Editing a minibinder against a GspH domain protein

The target is a general secretion pathway GspH domain-containing protein from Oceanospirillaceae: MSLVVMGILFTGGYTALRNYTPNEDVRLMAHQLQSSLLMTRSEAVKRNEDVFMIPSTEGYTGGWAISSNENRSFEDCIDSSPEDDCLYVFQNDRPVKLSGLSGDVKYNRQGRIPLTTSDIEIVICDKDESSYVTKRTIQVSSNGFPKIISEGNCEP

The starting binder has 64 residues: RIIIIITIIYNTIRRSIINRRDEVEERIEDREERERLIERLALLSIEVNYIYDRTIRILIRLLR

The site is largely helical. The binder's first helix meets a polar patch around target E24, R27 and H31, while its second lies along a more hydrophobic strip formed by target F145, L38, M39 and Y88. All structures and outcomes here are computed: a predicted score for the interface, not an experiment, settles each comparison.

Each round edits the parent sequence, meaning the best design so far. Residues belong to the binder unless marked as the target's.

1. Problem: What does I8->L + N11->F do in the first helix? Solution: It ranks worse. L8 loosens the contact I8 has with target G12, and F11 loses the faint touch of N11 on target Y20. The added ring finds no steady partner, though either edit could be responsible.

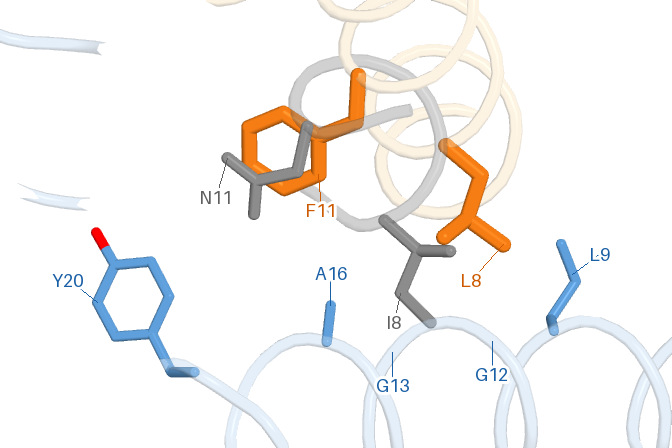
I8->L + N11->F near target G12 and Y20, with old side chains gray, new ones orange and target residues blue. These views use one predicted model apiece and draw its polar contacts as dashes; the description keeps to bonds found in a majority of the models.

2. Problem: How does Y50->R fare in the second helix? Solution: It is predicted to improve binding. Y50 has no steady contact, whereas R50 lies against target Y88 and hydrogen-bonds to the backbone of target L87. Arginine's long, flexible chain probably helps its donor groups reach that strand. R50 joins the parent sequence.

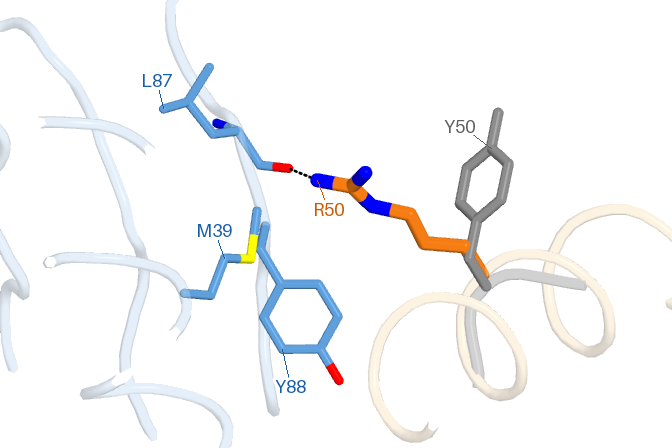
Y50->R beside target M39, L87 and Y88.

3. Problem: What follows from E39->R + I46->K in the second helix? Solution: Computed binding goes down sharply. In the parent sequence, E39 rests on target L38, and I46 sits among target S35, M39 and Y88. The variant cannot be placed reliably, so its contacts are unknown. Burying a charge at 46 is a plausible cause, but the charge reversal at 39 may contribute.

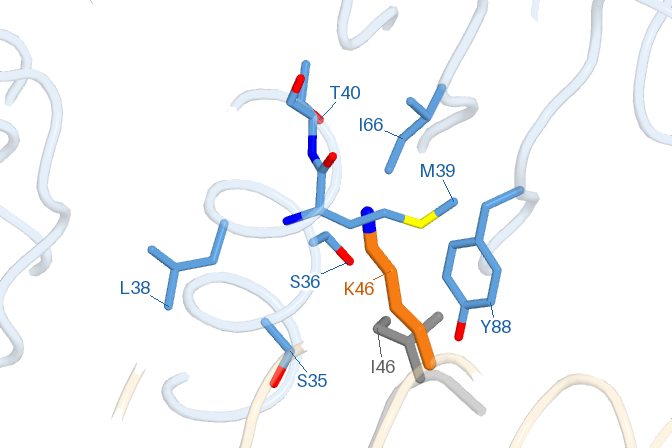
I46->K, laid onto the earlier design's pose, near target S35, M39 and Y88.

4. Problem: How does I38->N, in the second helix, compare? Solution: It is expected to be a weaker binder. I38 presses against target F145, while N38 only grazes target L38 and F145. A polar amide is probably a poor substitute for hydrocarbon against this aromatic ring.

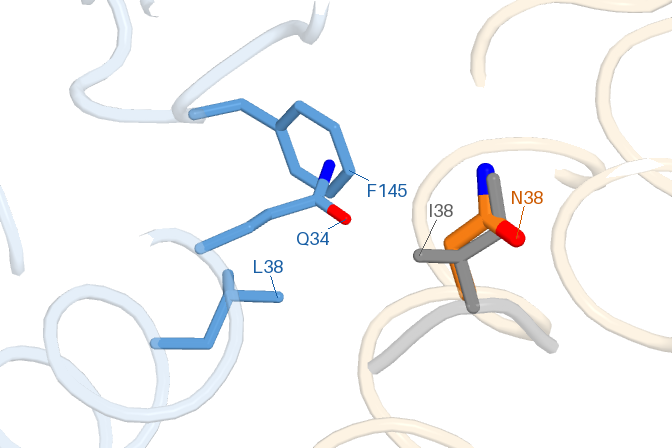
I38->N beside target Q34, L38 and F145.

5. Problem: What is the effect of I18->L in the first helix? Solution: It is inferior by the score. L18 keeps the contact with target H31 and adds target L28, but R15 loses its salt bridge to target E24 and N49 its hydrogen bond to target Y88. The different branching may shift the binder enough to strain those pairings.

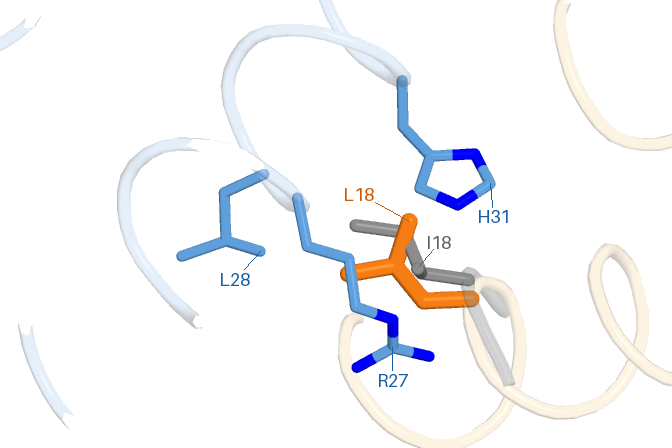
I18->L beside target R27, L28 and H31.

6. Problem: Where does E35->W + R50->I, both in the second helix, rank? Solution: It ranks worse. W35 stays on target F145 and also reaches target K147. I50 still meets target Y88, but its side chain cannot hydrogen-bond to the backbone of target L87. That loss is a likely cost, although the edits are not separated.

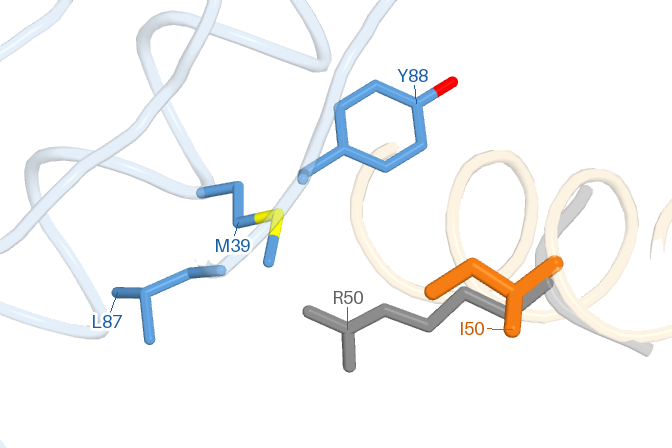
R50->I beside target M39, L87 and Y88.

7. Problem: What comes of E25->L + I38->L, one edit in each helix? Solution: The pair is predicted to impair binding severely. L25 loses a glancing contact with target K147, while L38 remains on target F145. Elsewhere, R14 settles on target L28, but E39 leaves target L38 and N49 loses its hydrogen bond to target Q32. The second helix may sit differently, through either edit.

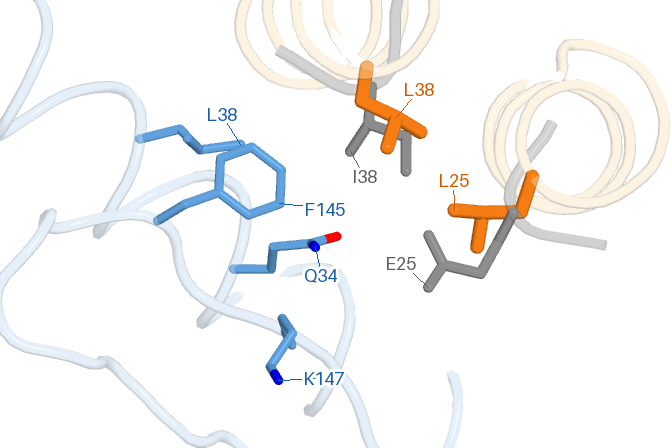
E25->L + I38->L near target L38, F145 and K147.

8. Problem: How does I18->A + R50->Y turn out? Solution: Computed binding is about unchanged, and the parent sequence stays. A18 still touches target H31. This time Y50 contacts target M39 and Y88 and keeps the backbone hydrogen bond to target L87, which may explain why the reversal is tolerated. S45 gains a hydrogen bond to target S35, while R15 loses its salt bridge.

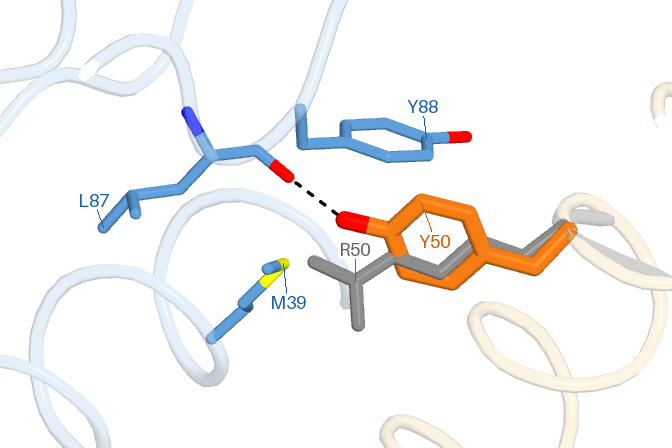
R50->Y beside target M39, L87 and Y88.

9. Problem: What happens with D22->E + E35->I, one edit in each helix? Solution: Computed binding goes down. E22 keeps the salt bridge to target R27 and the hydrogen bond to target H31, and adds a bridge to target R136. I35 lies on target F145 as E35 does. These contacts do not explain the decline.

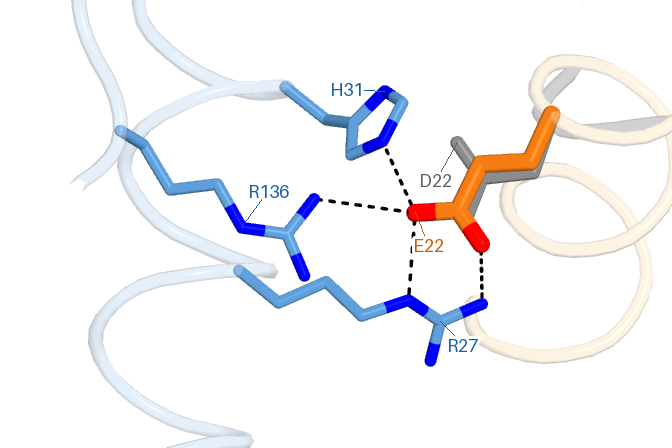
D22->E beside target R27, H31 and R136.

10. Problem: How does R15->Q + E39->L compare? Solution: It ranks about level and is not kept. Q15 replaces the salt bridge to target E24 with a hydrogen bond, touches target T15 and removes a positive charge near target R27. L39 keeps the contact with target L38, while L43 leaves target S42. Gains and losses may cancel.

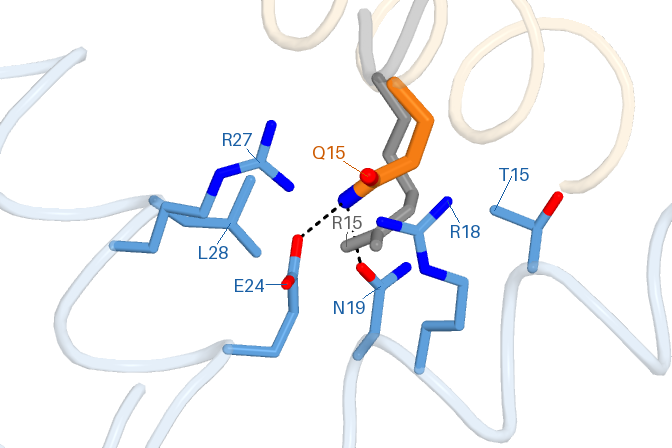
R15->Q near target T15, E24 and R27.

11. Problem: What does R15->S + R21->F do in the first helix? Solution: A weaker binder is expected. S15 makes no steady contact, giving up the bridge to target E24. F21 stays against target H31 but lacks arginine's hydrogen bonds to target H31, Q34 and S35. New packing by R14 and I18 apparently fails to compensate, and neither edit can be blamed alone.

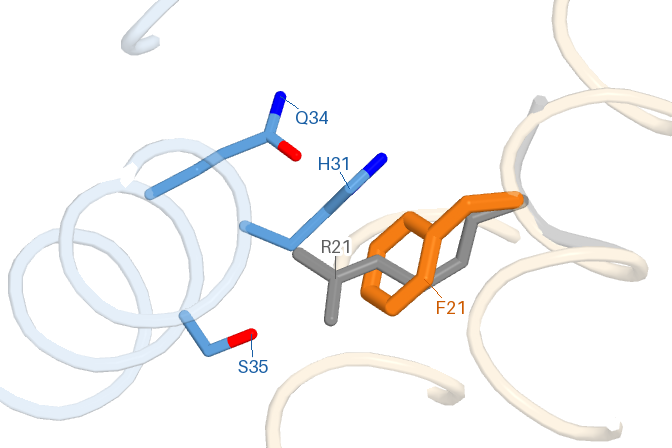
R21->F beside target H31, Q34 and S35.

12. Problem: How does L43->I fare in the second helix? Solution: It is predicted to impair binding. L43 spans target M39 and S42, whereas I43 reaches only target M39. Since the two side chains are isomers, shape is the likely cause: leucine carries its branch farther from the backbone.

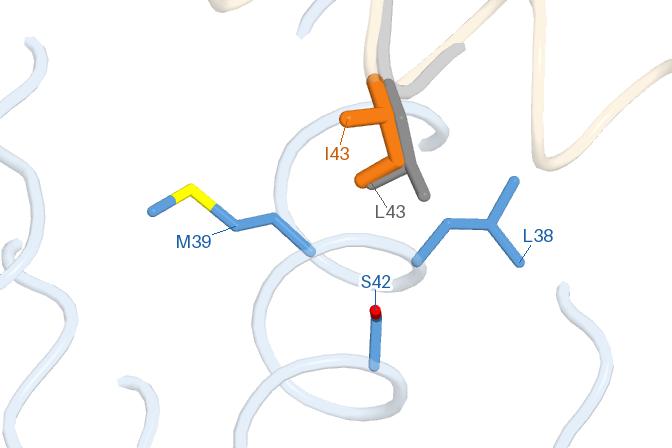
L43->I beside target L38, M39 and S42.

13. Problem: What results from R14->E + E39->L? Solution: The variant ranks worse. Position 14 trades a light touch on target L28 for one on target Q32, and L39 stays on target L38. L43 leaves target S42, and N49 leans onto target Y88 but loses its hydrogen bond to target Q32. Because E39->L also appears in level round 10, suspicion falls on E14, without proof.

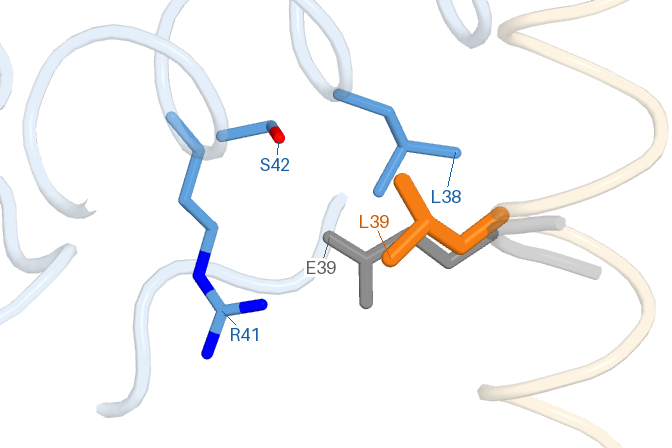
E39->L beside target L38, R41 and S42.

14. Problem: What is the effect of I4->T + R21->M in the first helix? Solution: Computed binding goes up. Position 4 has no steady contact before or after. M21 merely brushes target H31, Q34 and S35, where R21 forms hydrogen bonds, and N49 gains packing on target Y88. The contacts do not clearly explain the gain, but those hydrogen bonds appear dispensable, so their loss alone is unlikely to explain round 11. Both edits enter the parent sequence.

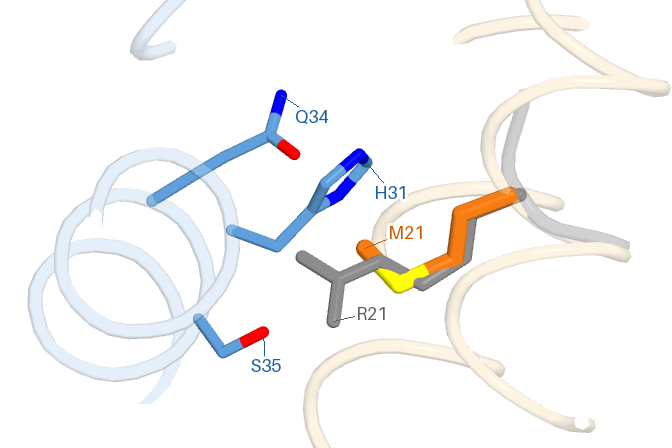
R21->M beside target H31, Q34 and S35.

15. Problem: Where does I46->H rank? Solution: It ranks far worse. H46 keeps target M39 and Y88 as neighbours but loses target S35, and nearby N49 loses its hold on target Q32 and Y88. A flat, polar ring probably fits badly in a space suited to an aliphatic side chain, disturbing the next helical turn.

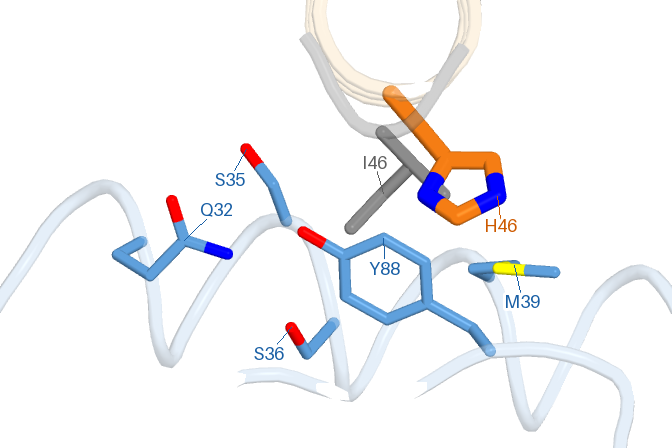
I46->H among target Q32, S35, M39 and Y88.

16. Problem: What follows from R14->F + N19->Y in the first helix? Solution: It is expected to be a much weaker binder. R14 skims target L28 and Q32, and F14 only the latter. Y19 lies against target R27 and hydrogen-bonds to target E24, replacing the bond from N19 to target R27, while S45 gains one to target S35. Losing the N19 pairing may matter, but the contacts leave the size of the drop unexplained.

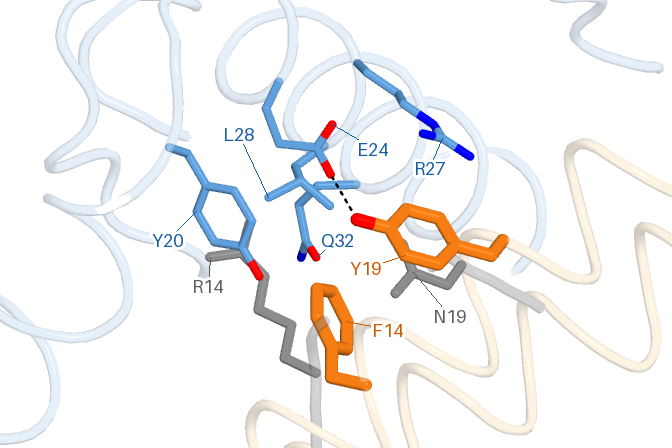
R14->F + N19->Y near target E24, R27, L28 and Q32.

17. Problem: How does I8->T + N49->S turn out? Solution: The score is about the same, and the parent sequence stands. T8 loses a faint contact with target L17. The shorter S49 only grazes target Y88, without asparagine's hydrogen bonds to target Q32 and Y88. Either those bonds are worth little or T8 offsets their loss.

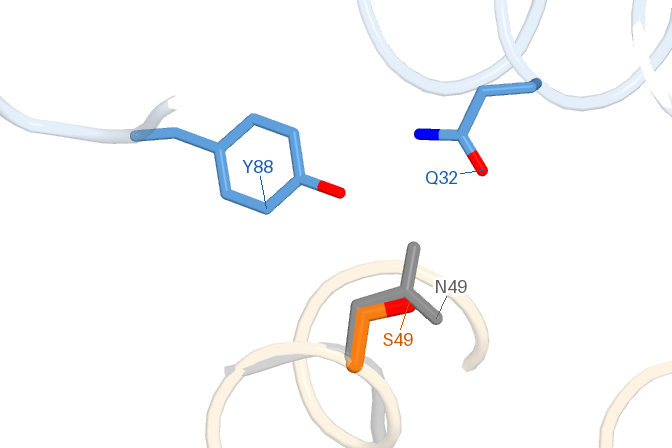
N49->S beside target Q32 and Y88.

18. Problem: What does I38->V + I46->L do? Solution: Predicted binding holds roughly steady, and neither edit is kept. V38 still meets target F145, and L46 still meets target S35, M39 and Y88. R14 gains some packing, while I18, L43 and N49 lose some. Staying aliphatic seems to preserve both anchor points, at least in this combination.

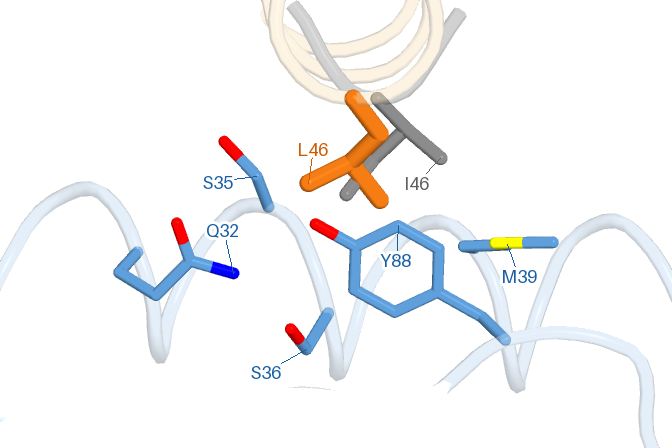
I46->L among target S35, M39 and Y88.

19. Problem: What comes of R1->G + I8->T, at the N-terminus and in the first helix? Solution: It is far superior by the score, and both edits are kept. Position 1 has no steady contact in either form, and T8 only brushes target L17, as I8 does, so the contacts offer no explanation. I8->T has a different partner edit in round 17, so neither edit can take the credit alone.

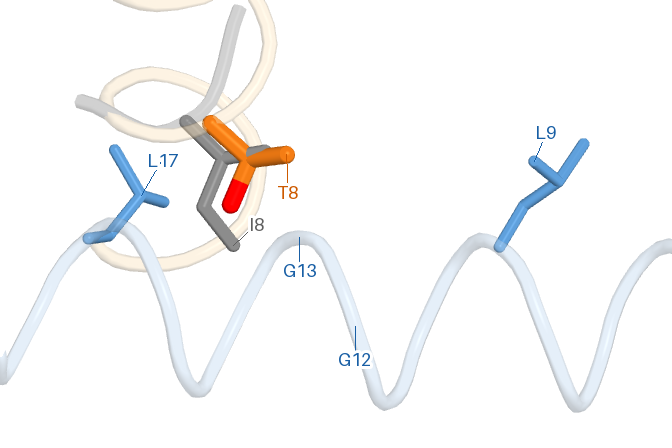
I8->T near target L9, G12, G13 and L17.

The best design comes from round 19, ranks far better than the start and has a confidently predicted interface. It carries R1->G + I4->T + I8->T + R21->M + Y50->R: GIITIITTIYNTIRRSIINRMDEVEERIEDREERERLIERLALLSIEVNRIYDRTIRILIRLLR

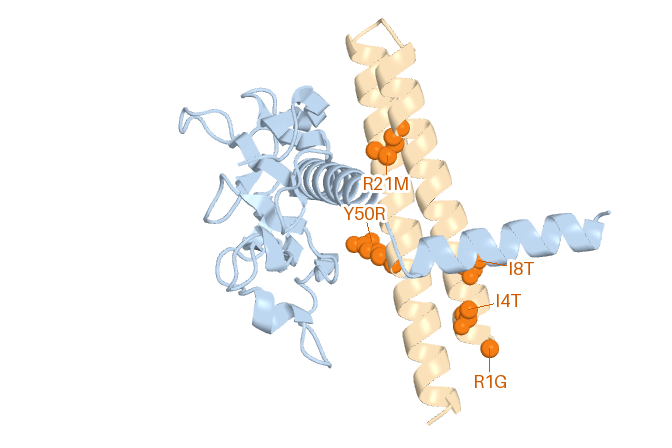
The final complex, with the target pale blue, the binder pale orange and side chains that differ from the start as orange spheres.

Against this target, the predictions favor a second helix with a closely fitted aliphatic face: I38 on target F145, A42 on target S35 and L38, L43 across target M39 and S42, and I46 among target S35, M39 and Y88. E35 and E39 add packing alongside, and valine at 38 with leucine at 46 is tolerated. Position 50 does best with a long side chain that hydrogen-bonds to the backbone of target L87, and arginine there is the only gain traced to a single edit. N49 bonds to target Q32 and Y88, though its value is uncertain.

On the first helix, the favored design pairs R15 with target E24, N19 and D22 with target R27, and I18 and D22 with target H31. It also has glycine at 1, threonine at 4 and 8, and methionine at 21, which arrive in pairs and make little or no contact.

The predictions disfavor asparagine at 38, histidine and probably lysine at 46, and swaps between leucine and isoleucine at 18 and 43. Less certainly, since the edits are paired, they disfavor new aromatic rings on the first helix. They tend to reward fit over extra contacts, as several variants add a contact and still rank worse.